# Side-chain choices in a minibinder for a DUF1579 protein

The target is a DUF1579 domain-containing protein from Rhodomicrobium.

Target sequence: MFKAVVATCTAALTLAAANPAFALCSSQGLELMKSLDGTWKGKGAVTPIGGSPERIACRISYSLAGGDKINQLITCAGAAWKIEAASRVTCTGNRVEGLFEEKVAHNTGAVTGSIDGNQLVFEADSPNFRGNFHVTFKATGSHIVSITQFDSAKGRQVPVASVQLTR

Starting binder sequence: SEERERRRAERRRIRKEFIAELRRLLAEEAGSMSEDQVGFNKFWLFLSENAEANDVDNEDLDLD

In silico complex, binder last:
Amino acid sequence: MFKAVVATCTAALTLAAANPAFALCSSQGLELMKSLDGTWKGKGAVTPIGGSPERIACRISYSLAGGDKINQLITCAGAAWKIEAASRVTCTGNRVEGLFEEKVAHNTGAVTGSIDGNQLVFEADSPNFRGNFHVTFKATGSHIVSITQFDSAKGRQVPVASVQLTR
Amino acid sequence: SEERERRRAERRRIRKEFIAELRRLLAEEAGSMSEDQVGFNKFWLFLSENAEANDVDNEDLDLD
């Protein structure tokens, strides 16, 4: 699906047969993105597969752009490492699409997902990582970001990270 | 300062232990993992082995 959409977007002339961008970001999507705007800090854990959980601390900054986009800058640290990542995500209807760049290992990939009530649910996909993200609003000043991956031995998604953010 | 150097030494110790655990998991348990799970552990190994590229002041991130 997205390869056909990407080909359409890459070759703007091919979009004449399928006009991809008429849906505006939904009112719930706009409200969700506005609620995220600003700088958040929080604590949580990451668990290497088969390993022990490690405490992490994160700072996430969101900024709105163009009325339909949200930029994210994410900095997280464990005891002996730090991650920086950035993304730009576009909302159309209740769907979100975008790109991310993890700046330490220079991983780049795609983000695709949807907004459903108080949750933003998306998949991040790169050569070195595929995971499912849940951004869940708890209250005006709080949200949780959690990550799961499919565990083939258990036949289900298992948690690999969770951070509770406040501002 | 002496406190700053003590914190750095402790972080080096933790990093060494974390690297050893990740290497063991990848060497001994990867056969029970999906490609995505192997990739997840390899990513953490890369970050830990390249701590100099990750050498950031954690003063604005409170781990304690």
């Amino acid at each position: 699906m997205f390869k056909a959409v990407v080909a359409t977007c890459t070759a703007a002339l091919t979009l004449a047969a399928a006009n991809p961008a008429f849906a505006l970001c939904s009112s719930q999507g706009l409200e969700l993105m506005k609620s995220l705007d600003g700088t958040w800090k929080g604590k949580g854990a990451v668990t290497p597969i088969g390993g022990s959980p490690e405490r992490i601390a994160c700072r996430i900054s969101y900024s709105l752009a163009g009325g339909d986009k949200i930029n994210q800058l994410i900095t997280c640290a464990g005891a002996a490492w730090k991650i920086e990542a950035a993304s730009r995500v576009t909302c159309t209807g209740n769907r979100v699409e975008g790109l991310f760049e993890e700046k330490v290992a220079h991983n780049t990939g795609a983000v695709t997902g949807s907004i459903d009530g108080n949750q933003l649910v998306f998949e991040a996909d790169s050569p070195n990582f595929r995971g499912n993200f849940h951004v869940t609003f708890k209250a005006t000043g709080s949200h949780i970001v959690s990550i799961t991956q499919f565990d083939s031995a258990k036949g289900r998604q298992v948690p690999v990270a969770s951070v509770q953010l406040t501002r | 300062s002496e406190e700053r150097e003590r914190r750095r030494a402790e972080r080096r110790r933790i990093r060494k232990e974390f690297i050893a655990e990740l290497r063991r998991l990848l060497a001994e348990e990867a056969g029970s993992m999906s490609e995505d799970q192997v990739g997840f552990n390899k990513f953490w190994l890369f970050l830990s082995e390249n701590a100099e590229a990750n050498d950031v002041d954690n003063e604005d991130l409170d781990l304690d």

Every structure and binding outcome here is a computed prediction, not a measurement.

## The second helix and the tail

What happens when the binder takes isoleucine in place of Leu25, aspartate in place of Phe43, leucine in place of Trp44 and phenylalanine in place of Leu61? Leu25, in the first helix, touches target Gly50. Phe43 and Trp44, in the second, share target Ile83, and Leu61, in the tail, covers the target strands around Cys58 and Cys76.

Predicted binding is greatly reduced, and the variant cannot be placed reliably. A charge beside hydrophobic target Ile83 may be costly, but no single replacement can be blamed.

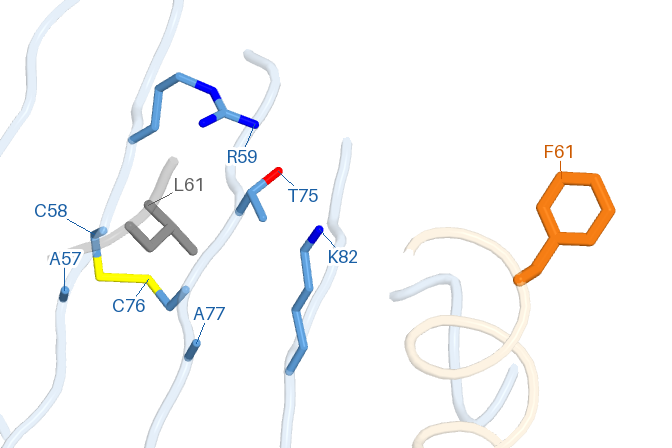
Phenylalanine in place of Leu61, laid onto the earlier pose near target Cys58, Arg59 and Cys76, with the old side chain gray, the new one orange and target residues blue. The close-ups each come from a single predicted structure, whose polar contacts are dashed; only those that persist from model to model count as bonds in the text.

Does isoleucine in place of Leu47 matter? This second-helix leucine rests against target Ile83 and Val104.

The variant ranks better and becomes the parent sequence, the basis for further replacements and comparisons. Isoleucine keeps both contacts and adds target Trp81, so its branching probably suits the hydrophobic patch in this setting.

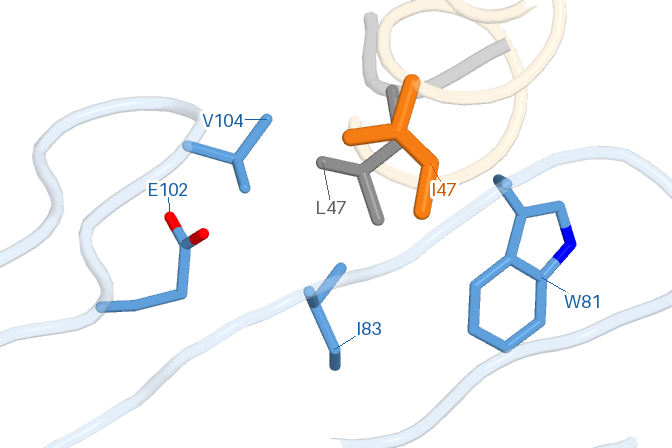
Isoleucine in place of Leu47, beside target Trp81, Ile83 and Val104.

How does the binder fare with serine in place of both Glu21 and Asp36, histidine in place of Leu61 and isoleucine in place of Leu63? Glu21 hydrogen-bonds to the backbone of target Ser52, Asp36 forms a salt bridge with target Arg130, and the leucines lie near target Cys76 and Ala57.

Predicted binding is essentially unchanged, and the parent sequence stays. Binder Ser21 disengages and the tail contacts shrink, while Ser36 hydrogen-bonds to target Gln149 and the Arg130 backbone. Gains and losses may cancel.

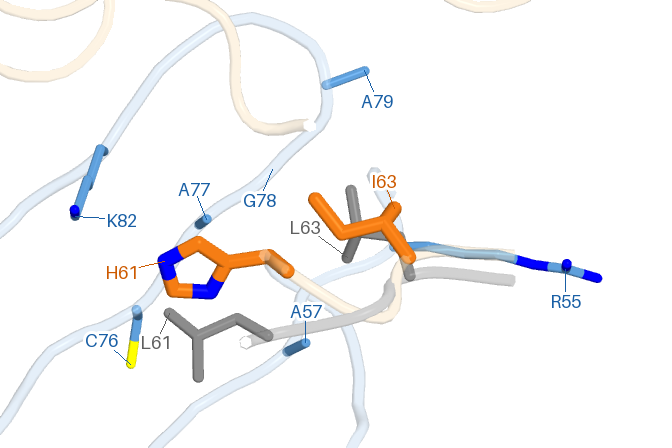
Isoleucine in place of Leu63 and histidine in place of Leu61, near target Ala57, Ala77 and Gly78.

What about leucine in place of Asp62, a tail residue that makes a backbone hydrogen bond to target Lys43?

The replacement is predicted to be neutral and is not kept. Leucine meets target Gly78, perhaps offsetting the contacts that binder Leu63 loses with target Arg55, Ile56 and Ala57.

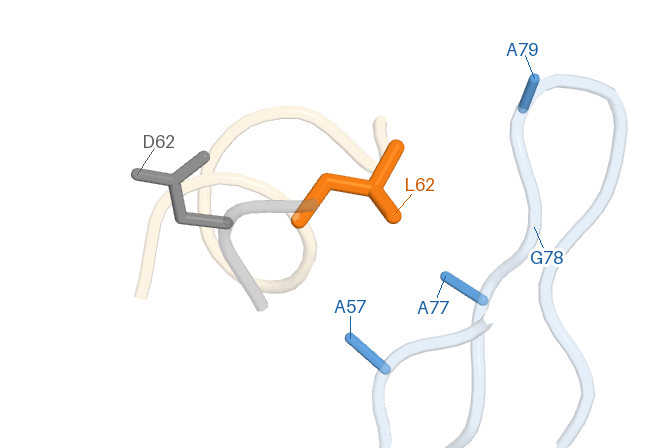
Leucine in place of Asp62, near target Ala77, Gly78 and Ala79.

## The helix faces along target Pro48 and Trp81

What does tyrosine in place of Leu22 do? This first-helix leucine sits against target Pro48.

It is predicted to diminish binding sharply. No dependable arrangement of the complex emerges, so crowding by the larger ring is only a possible explanation.

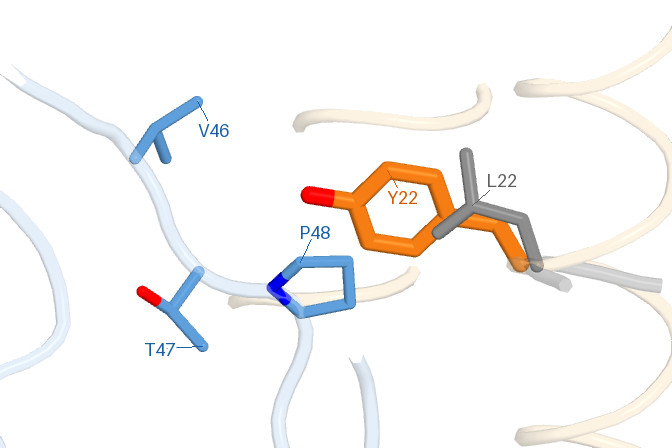
Tyrosine in place of Leu22, near target Val46, Thr47 and Pro48.

How does leucine in place of Phe43 compare? The binder's ring contacts target Ile83, Glu102 and Ala105.

This variant ranks worse. Leucine only grazes target Glu102, Ala105, Asn107 and Phe129, suggesting that it is too small for the space the ring fills.

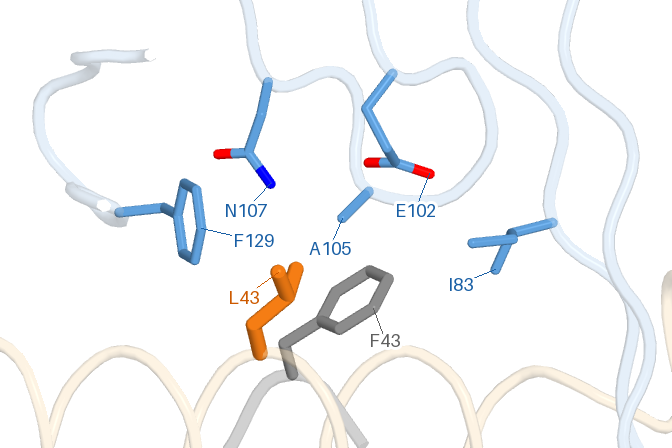
Leucine in place of Phe43, among target Ile83, Glu102, Ala105 and Phe129.

What follows from histidine in place of Leu25, which lies against target Gly50?

Predicted binding is reduced. Histidine keeps the contact and hydrogen-bonds to that glycine's backbone, while contacts elsewhere rearrange. The bond may not repay the cost of drawing a polar ring out of water.

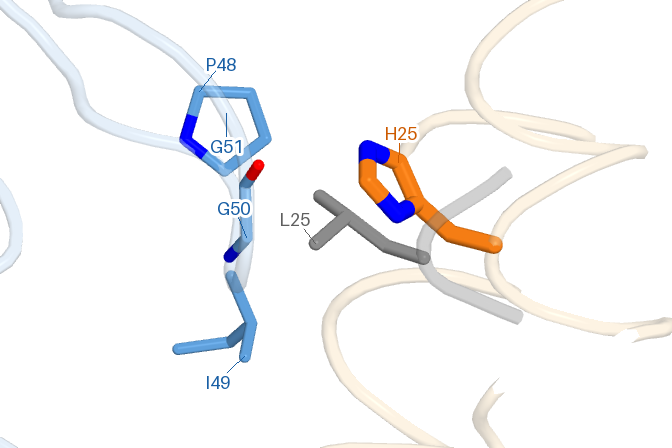
Histidine in place of Leu25, beside the target loop from Pro48 to Gly51.

What is the combined effect of arginine in place of Ile14, glutamine in place of Ser48, phenylalanine in place of Ala51 and asparagine in place of Leu63? Ile14 touches target Ala79, Ala51 and, faintly, Ser48 meet target Trp81, and Leu63 lies on target Ile56, Ala57 and Gly78.

The set is predicted to be strongly deleterious, leaving the binder's placement uncertain. Lost hydrophobic contacts and extra bulk near target Trp81 could both contribute.

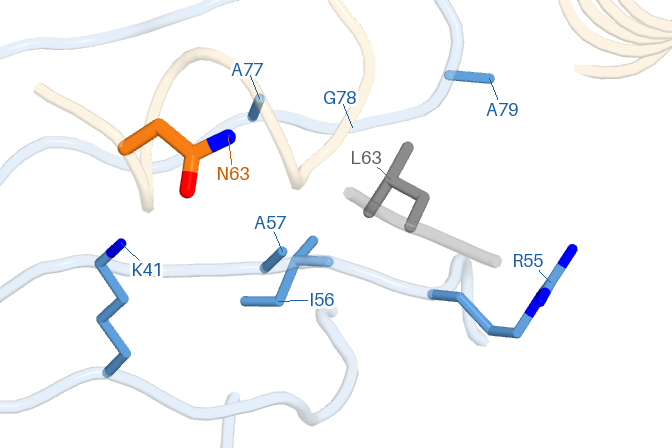
Asparagine in place of Leu63, laid onto the earlier pose near target Arg55, Ile56 and Ala57.

What does leucine in place of Trp44 do on its own? The binder's tryptophan touches target Val46 and Trp81.

Predicted binding is improved, and this variant becomes the parent sequence. Leucine contacts target Val46 and Pro48, while binder Phe18 now reaches target Trp81. The smaller side chain may let the helices settle more comfortably. The same replacement appears in the first variant, which shows how a group can mask one member's effect.

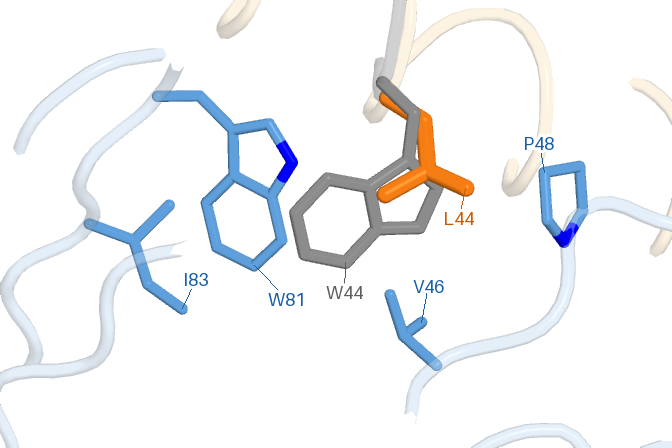
Leucine in place of Trp44, near target Val46, Pro48 and Trp81.

## The tail beside target Lys43

How does leucine in place of Asp62 behave in this new parent sequence? The aspartate still has its backbone hydrogen bond to target Lys43.

Again the ranking hardly moves, and the aspartate stays. Leucine touches target Gly78 and binder Asp64 meets target Lys41, yet side-chain identity at position 62 seems to matter little.

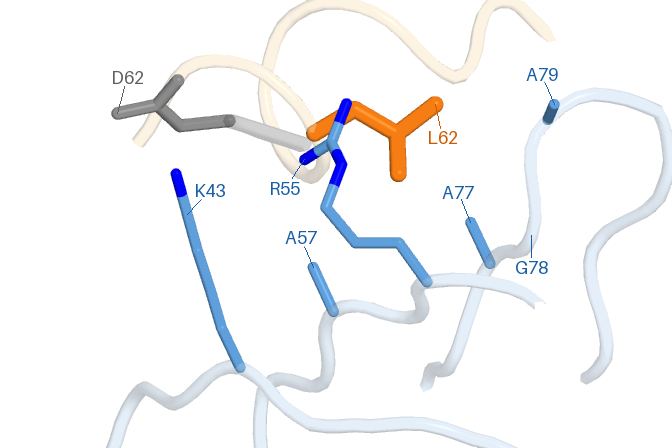
Leucine in place of Asp62, with target Lys43, Arg55 and Gly78.

## Around target Ile49 and Ile83

What comes of serine in place of Phe18, arginine in place of Glu21, tyrosine in place of Phe40 and leucine in place of Ile47? Phe18 touches target Pro48, Glu54 and Trp81, and Glu21 bonds to the target Ser52 backbone. Phe40 sits among target residues including Val46, Ile49 and Val160, while Ile47 meets target Trp81, Ile83 and Val104.

Together they are predicted to boost binding, and all four enter the parent sequence. Tyr40 hydrogen-bonds to the backbones of target Thr47 and Val160, and Arg21 forms a salt bridge with target Glu54. Ser18 makes only glancing contact, and the restored Leu47 holds target Trp81 and Ile83. The new polar pairings plausibly help, but none is tested alone.

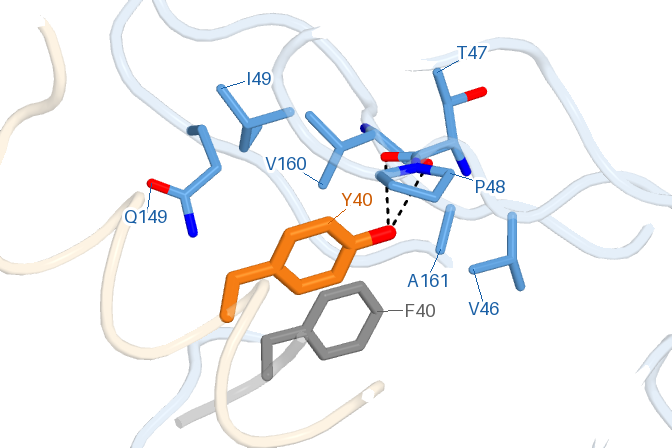
Tyrosine in place of Phe40, among target Thr47, Ile49 and Val160.

How does phenylalanine in place of Gln37 fare? This second-helix glutamine leans on target Ile49.

The variant ranks far worse. The ring adds contacts with target Gln149, Asp151 and Val158, but binder Tyr40 loses its bond to target Val160, and binder Phe43 leaves target Phe129. The added bulk appears to dislodge more valuable interactions.

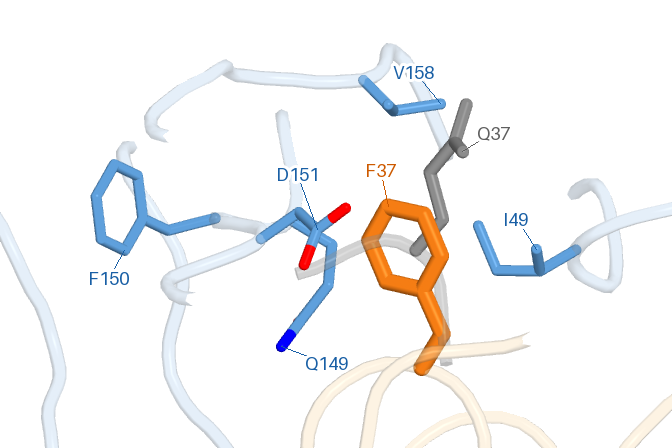
Phenylalanine in place of Gln37, near target Ile49, Gln149, Asp151 and Val158.

And tyrosine in place of Leu47, which contacts target Trp81 and Ile83?

Predicted binding falls steeply. Tyrosine hydrogen-bonds to target Glu102 but gives up Trp81, and binder Phe46, Asn50 and Val56 each lose a contact. The site probably suits a compact aliphatic side chain.

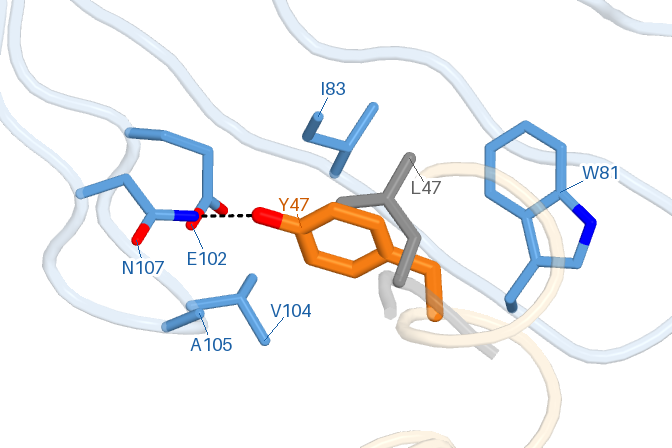
Tyrosine in place of Leu47, among target Trp81, Ile83 and Glu102.

Does methionine in place of Leu25, the binder residue lying against target Gly50, make a difference?

It is predicted to be deleterious. Methionine touches the same glycine, so the contacts do not explain the result.

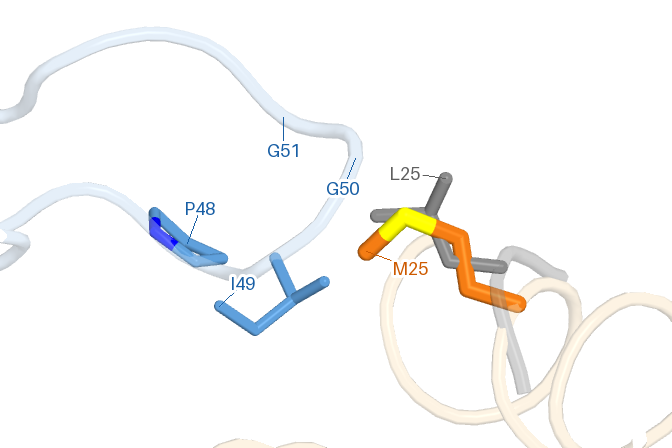
Methionine in place of Leu25, beside target Ile49 and Gly50.

What happens with glycine in place of Ala51, a second-helix residue that only brushes target Ala80 and Trp81?

Predicted binding is reduced. The faint contact with target Trp81 disappears, as do contacts made by binder Phe46, Asn50 and Val56. Glycine's flexibility may loosen this end of the helix.

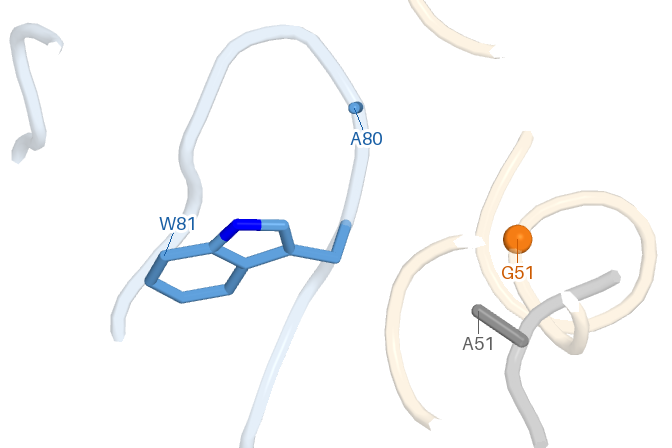
Glycine in place of Ala51, near target Ala80 and Trp81.

What does glutamate in place of Gln37 change, at the binder's contact with target Ile49?

This variant ranks worse. Glutamate keeps that contact and hydrogen-bonds to target Ser152, but sits close to target Asp151. Repulsion between the two negative charges may outweigh the new bonding.

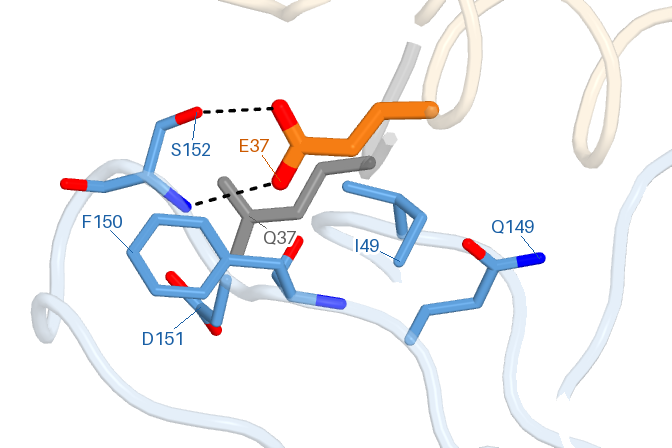
Glutamate in place of Gln37, near target Ile49, Asp151 and Ser152.

## From the second helix to the target's strands

How does the binder respond to alanine in place of Tyr40, histidine in place of Phe46, leucine in place of Asp60 and tyrosine in place of Leu63? Tyr40 bridges target Thr47 and Val160, and Phe46 touches target Ala105 and Asn128. Asp60 pairs with target Arg55, and Leu63 lies across target Lys41 to Lys43 and Ala57.

The combination is predicted to diminish binding greatly. The binder shifts, Ala40 holds no lasting contact, and His46 keeps only target Ala105. In the tail, Leu60 spreads over the strands around target Cys58, and Tyr63 bonds to the target Gly42 backbone. Removing the ring at position 40 is a likely cause, though it is not isolated.

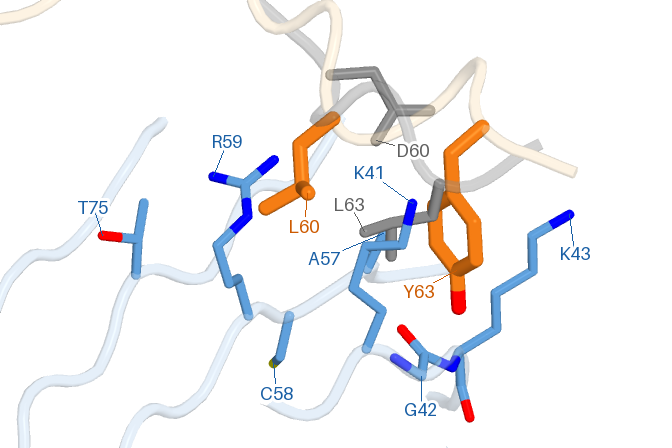
Tyrosine in place of Leu63 and leucine in place of Asp60, near target Gly42, Ala57 and Cys58.

## The whole interface

The best design ranks far better than the start. It carries serine in place of Phe18, arginine in place of Glu21, tyrosine in place of Phe40 and leucine in place of Trp44.

Final binder sequence: SEERERRRAERRRIRKESIARLRRLLAEEAGSMSEDQVGYNKFLLFLSENAEANDVDNEDLDLD

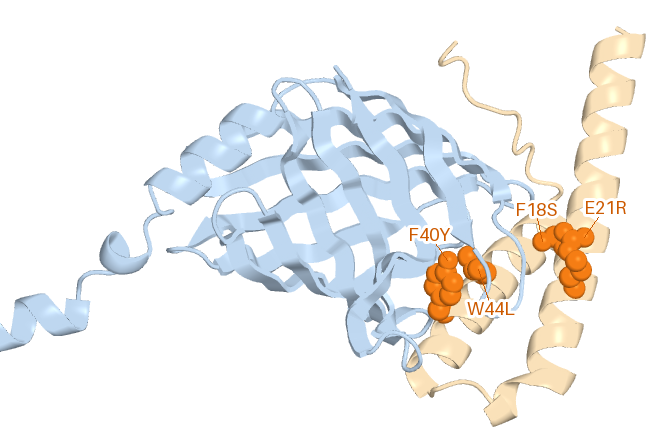
The final complex, with the target pale blue, the binder pale orange and side chains that differ from the start as orange spheres.

The predictions favor a binder that surrounds the target stretch from Val46 to Gly50 with leucines at positions 22, 25 and 44, a neutral Gln37 and a hydrogen-bonding Asn41. They also favor binder Tyr40, bonded to the target backbone, and Arg21, opposite target Glu54, although both are supported only as part of a group. Farther along the second helix, they prefer phenylalanine at 43, leucine or isoleucine at 47, and alanine over glycine at 51. In the tail, binder Leu61 and Leu63 cover the target's strands and Asp60 pairs with target Arg55, while position 62 accepts either aspartate or leucine.

The predictions disfavor aromatic bulk at binder positions 22, 37 and 47, histidine or methionine at 25, and a negative charge beside target Asp151, even where such replacements add a contact or hydrogen bond.